Nanobody mutations against an archaeal winged helix-turn-helix protein

The target was a winged helix-turn-helix domain-containing protein from Archaea: MGTDRDRVWAGVLRVSNEQAGFSIEEISRVCEELFGEDAPSRDTIDDTVATMIEWNVLESFGFNGGVTYYIRNDEDINP

The starting nanobody, numbered sequentially along its chain, was: QVQLQESGGGLVQPGGSLTLSCAASGYTDSIGIMGWFRQAPGKENEGVAAINVGRGLTTYADSVKGRFTISRDNAKDTVYLRMNSLKPEDTAIYYCASKGRGNRGSFDFQYWGQGTQVTVSS

Folding the sequences together gives this model.
């Protein structure tokens, strides 16, 4: 199903092809560019990113001004 | 367990260039991300550039995009920061830092060098 979580994932893939580390705000901006009024809410982005961290698809780190940044792990998803 | 040693800092005029180096030693196989941070007088430490060891993807602060380039020599466990078009605002102590792999309590950069001073002034 083309859900809001699928849209978050699409945003993550887009931003991660452009830069190694990215923030929630950057995911949100890319989602708005891709989906306009159908862009997922901030709460959905936060929840989906949390799931991606839990599944080790994303790794988080601090980089700038206390902002949490994320980096996508290898495309071969580790168990 | 990881030691980081910066070099290459100095005094340069506005518009000039410098390249910083950071050599890693010790448990370098544990490194997942290496990066550069800077701290100007009276300011908080800020991230400048980072490189993911596995994929080699890079991240830059907006203030340095297009002017600074981070790169890594995989064979030497060394990271470089090539700084072009330097401005007085780039004056700071620059620190090399490294972060381990994965989400196991390694959110923050764990290992830091002692810093190298970069001064951009006429």
């Amino acid at each position: 199903m083309g859900t809001d979580r699928d849209r978050v994932w699409a945003g993550v893939l887009r931003v991660s092809n452009e830069q190694a580390g990215f923030s929630i705000e950057e995911i949100s901006r890319v989602c708005e560019e891709l989906f306009g009024e159908d862009a997922p809410s901030r709460d959905t982005i936060d929840d989906t990113v949390a799931t991606m961290i839990e599944w080790n698809v994303l790794e988080s780190f601090g980089f700038n001004g206390g902002v949490t940044y994320y980096i996508r792990n290898d495309e071969d998803i580790n168990p | 367990q990881v030691q980081l040693q910066e070099s290459g800092g100095g005094l340069v005029q506005p518009g000039g260039s410098l390249t910083l180096s950071c050599a890693a030693s010790g448990y370098t196989d544990s490194i997942g991300i290496m990066g550069w941070f800077r701290q100007a007088p009276g300011k908080e430490n800020e991230g400048v550039a980072a490189i993911n060891v596995g994929r080699g993807l890079t991240t830059y602060a907006d203030s340095v995009k297009g002017r600074f380039t981070i790169s890594r020599d995989n064979a030497k466990d060394t990271v470089y920061l090539r700084m072009n078009s330097l401005k007085p605002e780039d004056t700071a102590i620059y620190y090399c830092a490294s972060k381990g792999r994965g989400n196991r309590g390694s959110f923050d950069f764990q290992y830091w060098g002692q810093g190298t001073q970069v001064t951009v002034s006429s």

All structures here were predicted, and every binding outcome was computed from them rather than measured.

The first variant changed K to F at position 99, in the nanobody's CDR3, and was predicted to weaken binding. An aromatic ring replaced a positive charge, but neither version had a reliable placement on the target, so contacts could not explain the result. The starting sequence remained the working design.

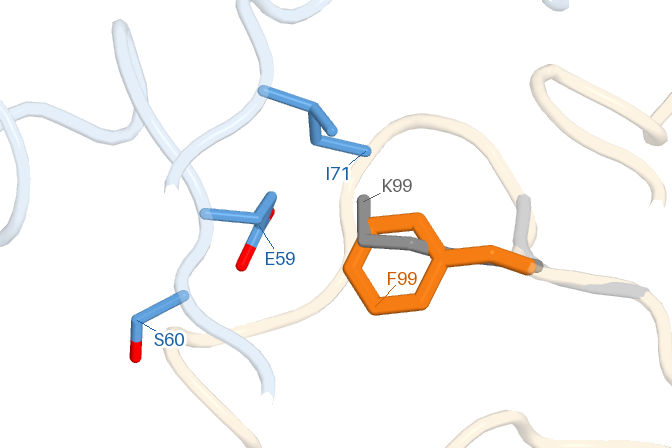
K to F at position 99 near target E59, S60 and I71, with the old binder laid onto the new pose, the old side chain gray, the new one orange and target residues blue. Only one of the repeated predictions is pictured each time, with dashes for its possible hydrogen bonds; the discussion ignores those that don't recur across predictions.

With N to L at position 103, also in CDR3, the modelled interaction got weaker. Leucine lacks asparagine's hydrogen-bonding amide, but the binding mode was still too uncertain to show whether that mattered. The mutation was dropped.

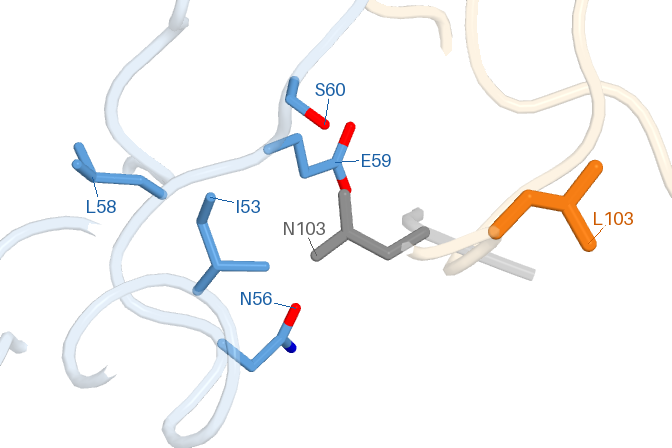
N to L at position 103, with target I53, N56, L58, E59 and S60.

Combining R to K at position 104 with F to L at position 107 left predicted binding about the same. The model did settle on a pose, with K104 against target N56, and L107 against target S60, F61 and T68 while hydrogen bonding to G62 through the backbone. Neither mutation was kept.

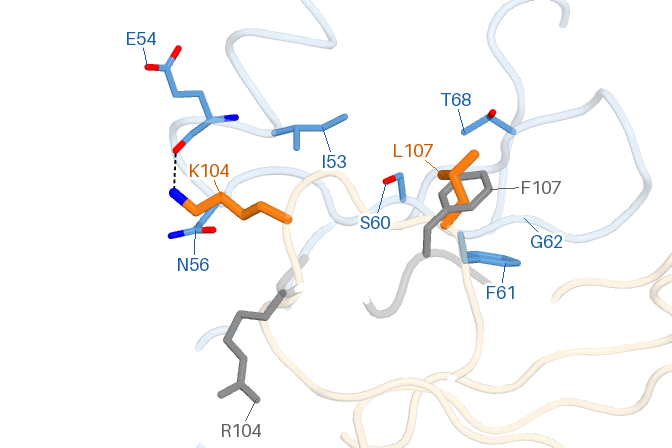
R to K at position 104 and F to L at position 107, with target N56, S60, F61, G62 and T68.

T to K at position 59, in CDR2, together with K to T at position 99, was predicted to destabilize the complex. No dependable pose emerged, and the effects of adding one lysine and removing another could not be separated. Both were discarded.

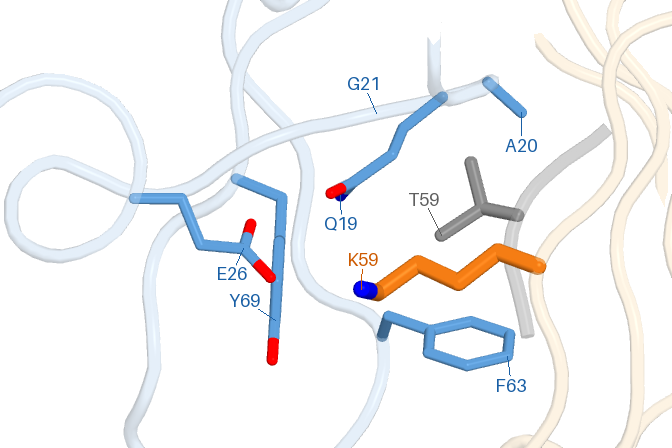
T to K at position 59, with target A20, G21, E26, F63 and Y69.

T to M at position 59 was predicted to strengthen binding greatly. Where the threonine version had no settled pose, M59 lay against the target's loop residues A20 and G21 and its aromatic F61, F63 and Y69. A long, flexible, nonpolar side chain probably suited this patch because it could bend to fit among the rings. This became the working design.

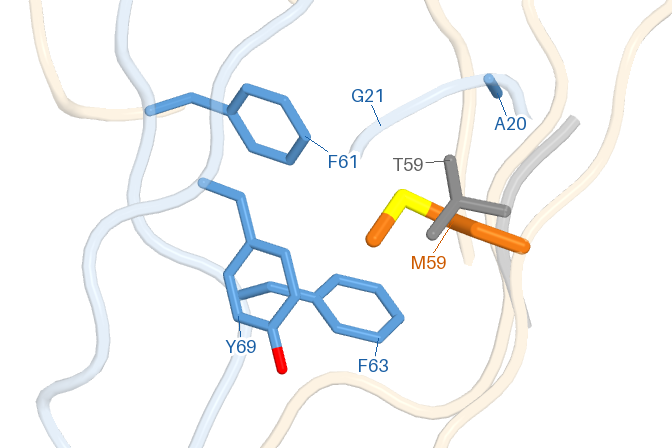
T to M at position 59, with target A20, G21, F61, F63 and Y69.

Predicted binding was far weaker with A to R at position 50 and R to Y at position 55, both in CDR2. A50 had just grazed target A20 and F63, and R55 had sat near the like charge of target R72. With both mutations, the pose became unreliable. A bulky arginine may have crowded the nonpolar patch, though neither change was tested alone. The pair was rejected.

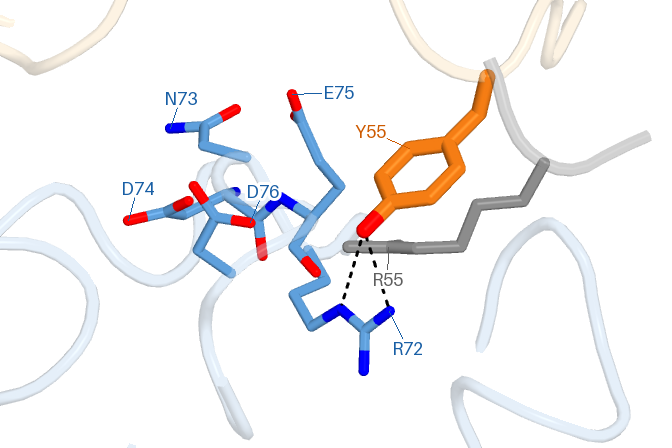
R to Y at position 55, with target R72, N73, D74, E75 and D76.

G to F at position 102 made little difference to the modelled interaction. The glycine backbone had hydrogen bonded to target E59, whereas the ring rested against target N73 and E75. One kind of contact seemingly offset the other, and glycine stayed.

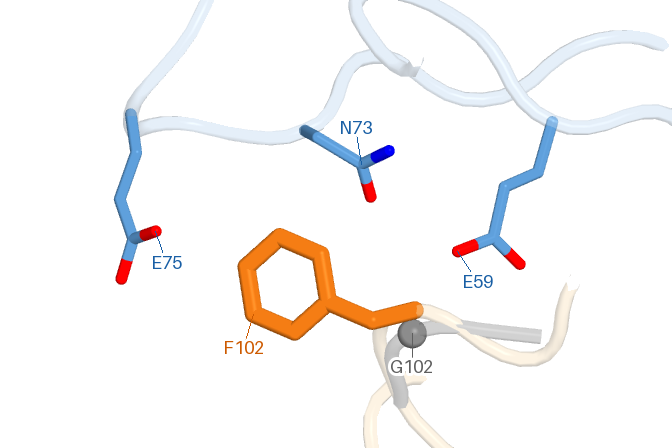
G to F at position 102, with target E59, N73 and E75.

Changing L to Y at position 57, in CDR2, was predicted to weaken binding. Leucine had lain along target N17, E18, Q19 and A20. Tyrosine reached target S16 and hydrogen bonded to the N17 backbone, but left A20, while binder N103 gained a hydrogen bond to target N56. The new polar contacts apparently did not make up for leucine's fit, so L57 was retained.

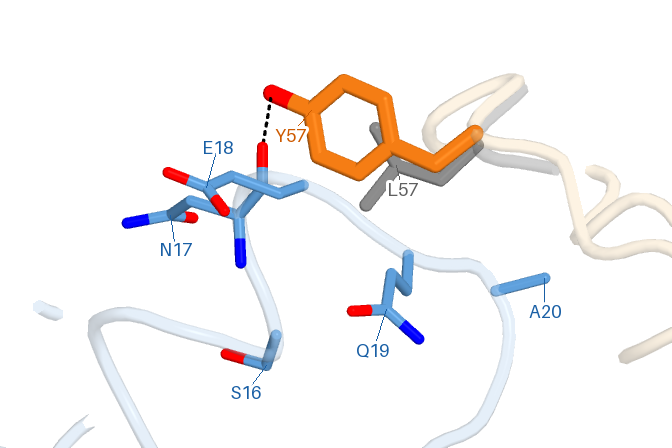
L to Y at position 57, with target S16, N17, E18, Q19 and A20.

After F to N at position 107, predicted binding was essentially unchanged. F107 had covered target S60, F61, G62 and T68, with a backbone hydrogen bond to G62, while asparagine only brushed S60 and F61. That so much contact could go suggested the ring contributed little. The working design stayed as it was.

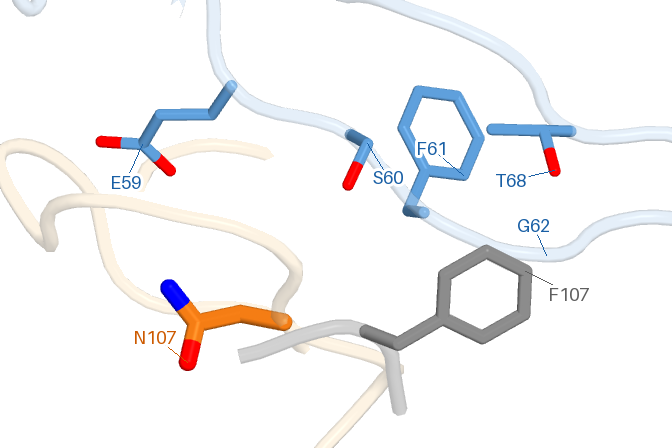
F to N at position 107, with target S60, F61, G62 and T68.

The modelled interaction got weaker with N to F at position 52, in CDR2. Asparagine had touched target A20 and I71, but phenylalanine kept only I71. Binder L57 also lost target E18, and M59 lost A20, suggesting that the larger side chain pushed its neighbors out of place. It was not kept.

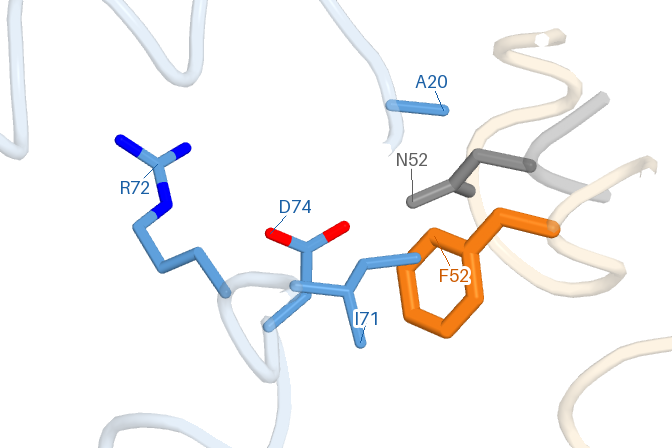
N to F at position 52, with target A20, I71, R72 and D74.

G to S at position 54, in CDR2, paired with M to F at position 59, was predicted to destabilize the complex severely. Position 54 traded a glancing contact with target D74 for one with N73. F59 still met the target's aromatic residues but lost A20, as did binder N52, and binder L57 and F107 lost packing against target E18 and G62 respectively. The rigid ring may have fitted less well than methionine, although two changes were involved. The variant was set aside.

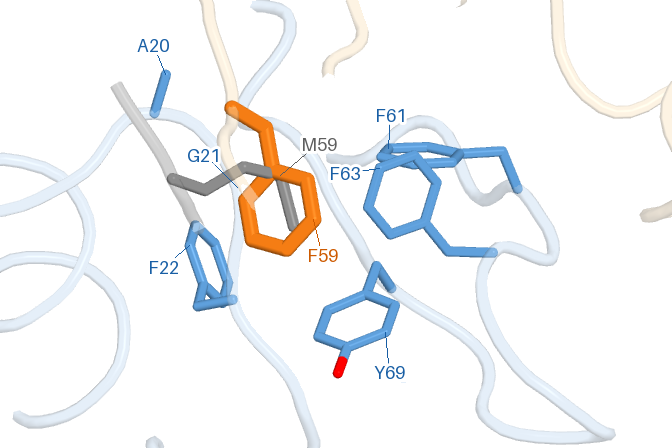
M to F at position 59, with target A20, G21, F61, F63 and Y69.

G to S at position 54, this time with G to N at position 102, was predicted to strengthen binding. S54 hydrogen bonded to target D74, which glycine had hardly reached. N102 preserved the backbone hydrogen bond to target E59 and added one to the D74 backbone. Small polar side chains plausibly suited this acidic loop, though neither could be credited alone. Both entered the working design.

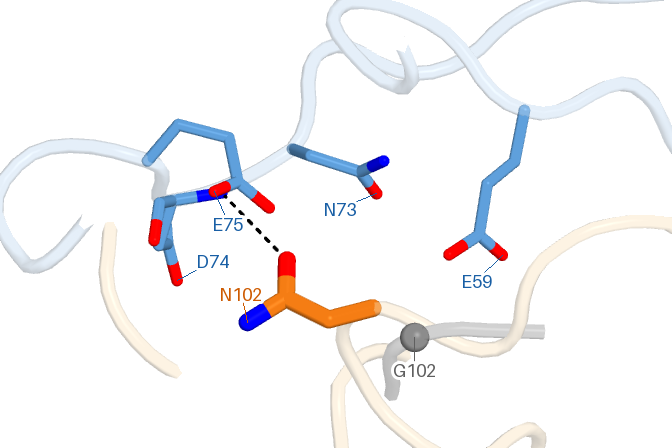
G to N at position 102, with target E59, N73, D74 and E75.

With M to F at position 59 and F to W at position 107, predicted binding was far weaker. F59 lacked methionine's contacts with target A20 and F61, while W107 kept phenylalanine's contacts apart from target T68. F59 had now featured in two large predicted losses, making it the likelier cause without isolating it. Neither mutation was carried forward.

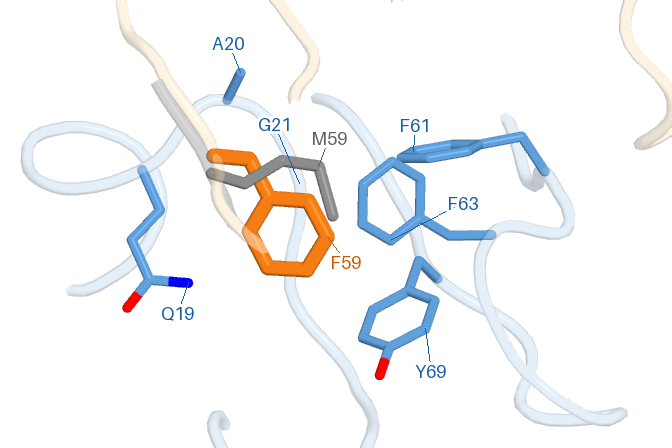
M to F at position 59, with target A20, G21, F61, F63 and Y69.

I to L at position 33, in CDR1, was predicted to stabilize the complex. Both isomers touched target F61 and I71, so the visible differences lay elsewhere. Binder G105 and F107 gained backbone hydrogen bonds with target S60, and D108 bonded to the target's G62 backbone, while N52 lost packing on I71 and F107 on S60 and F61. Leucine's different branching may have let CDR3 align with the target strand. L33 joined the working design.

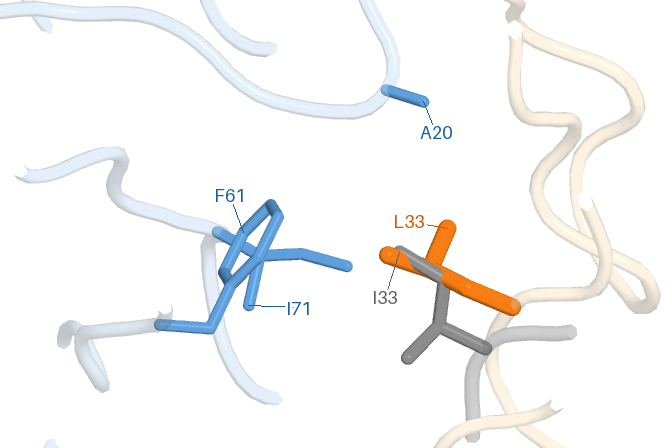
I to L at position 33, with target A20, F61 and I71.

R to K at position 104, now alone, had no appreciable effect on predicted binding. Arginine had only skimmed target N56 and E59, and lysine skimmed N56, as expected of a peripheral position. Arginine stayed.

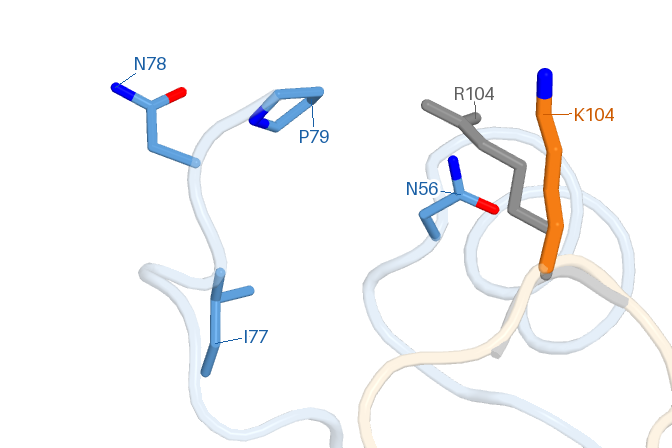
R to K at position 104, with target N56, I77, N78 and P79.

N to V at position 103 plus F to L at position 109 made the modelled interaction weaker. N103 had made a backbone hydrogen bond to target E59, and F109 had rested on target F61, but neither replacement held a consistent contact. Binder K99 took up packing on target I71 as L33 lost it, and the backbone bonds to target S60 disappeared. The pair was dropped.

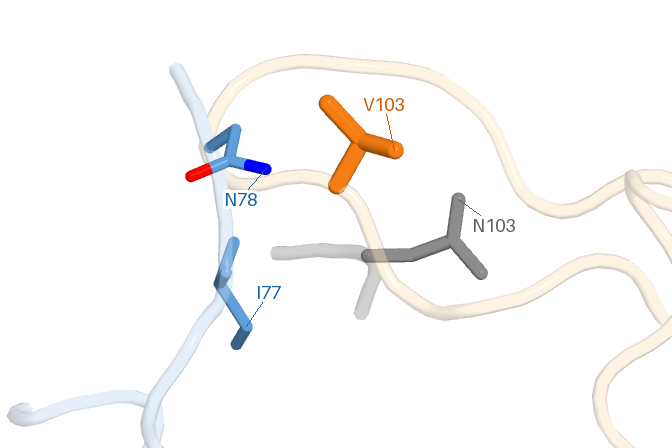
N to V at position 103 near target I77 and N78, with the old binder laid onto the new pose.

On its own, F to L at position 109 was also predicted to weaken binding. Leucine still touched target F61, and binder K99 gained packing on target E59. However, the bonds from binder G105 and F107 to target S60 were lost again, as was the one from framework G47 to target N64. The ring probably helped hold CDR3 in register, and it was retained.

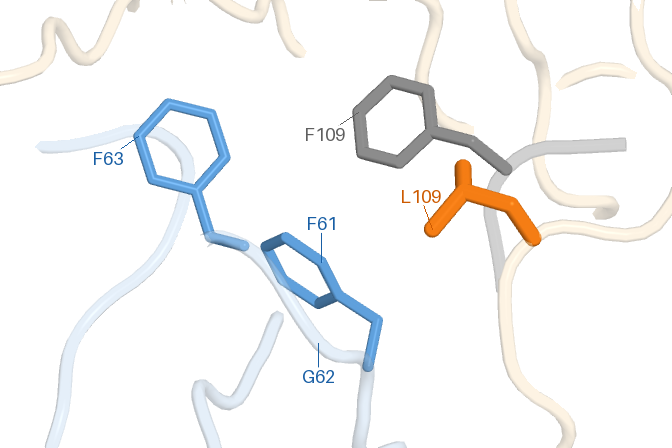
F to L at position 109, with target F61, G62 and F63.

L to R at position 33 was predicted to destabilize the complex markedly. Arginine kept target I71 and formed a salt bridge with D74, but gave up F61. Binder K99 lost F61 too, and the backbone bonds to target S60 broke. The salt bridge apparently could not replace nonpolar packing at this spot, so leucine stayed.

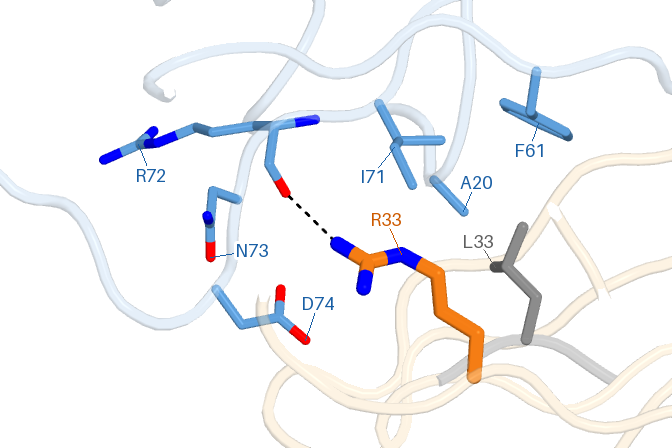
L to R at position 33, with target F61, I71 and D74.

The best design carried I to L at position 33, G to S at position 54, T to M at position 59 and G to N at position 102. Its predicted binding was far stronger than at the start, with a confidently modelled interface.

Its sequence was: QVQLQESGGGLVQPGGSLTLSCAASGYTDSIGLMGWFRQAPGKENEGVAAINVSRGLTMYADSVKGRFTISRDNAKDTVYLRMNSLKPEDTAIYYCASKGRNNRGSFDFQYWGQGTQVTVSS

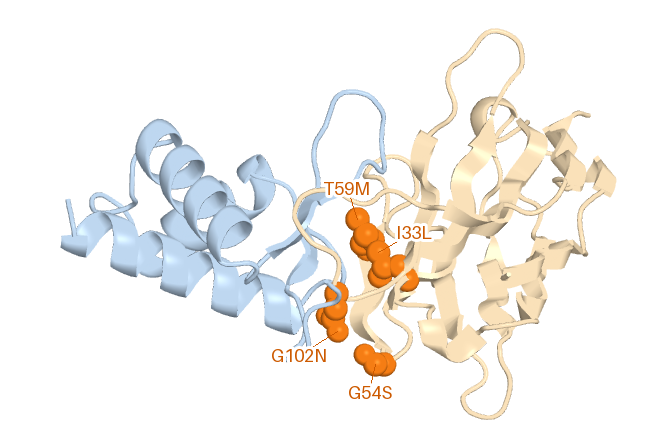
The whole final complex, with the target pale blue, the binder pale orange and side chains that differ from the start as orange spheres.

Against this target, the predictions favored covering the nonpolar surface around F61, F63, Y69 and I71 with well-fitting side chains. On the binder, that meant flexible methionine at position 59, leucine at 33 and an aromatic ring at 109, with framework F37 against target F63 and L57 along target N17 to A20.

They also favored backbone hydrogen bonds, from binder G105 and F107 to target S60, G47 to F63, T58 to A20 and N103 to E59. Binder K99 formed a salt bridge with target E59, while R55 bonded to target N17 and D108 to the G62 backbone. The small polar pair S54 and N102 was predicted to help, though their bonds to target D74 were not among the final model's main contacts. Positions 104 and 107 tolerated some substitution.

The changes to avoid, by these predictions, were a charge at position 33, leucine in place of the ring at 109, and aromatic bulk at 52, 57 and probably 59. A new hydrogen bond or salt bridge was not favored when it came at the cost of the existing packing.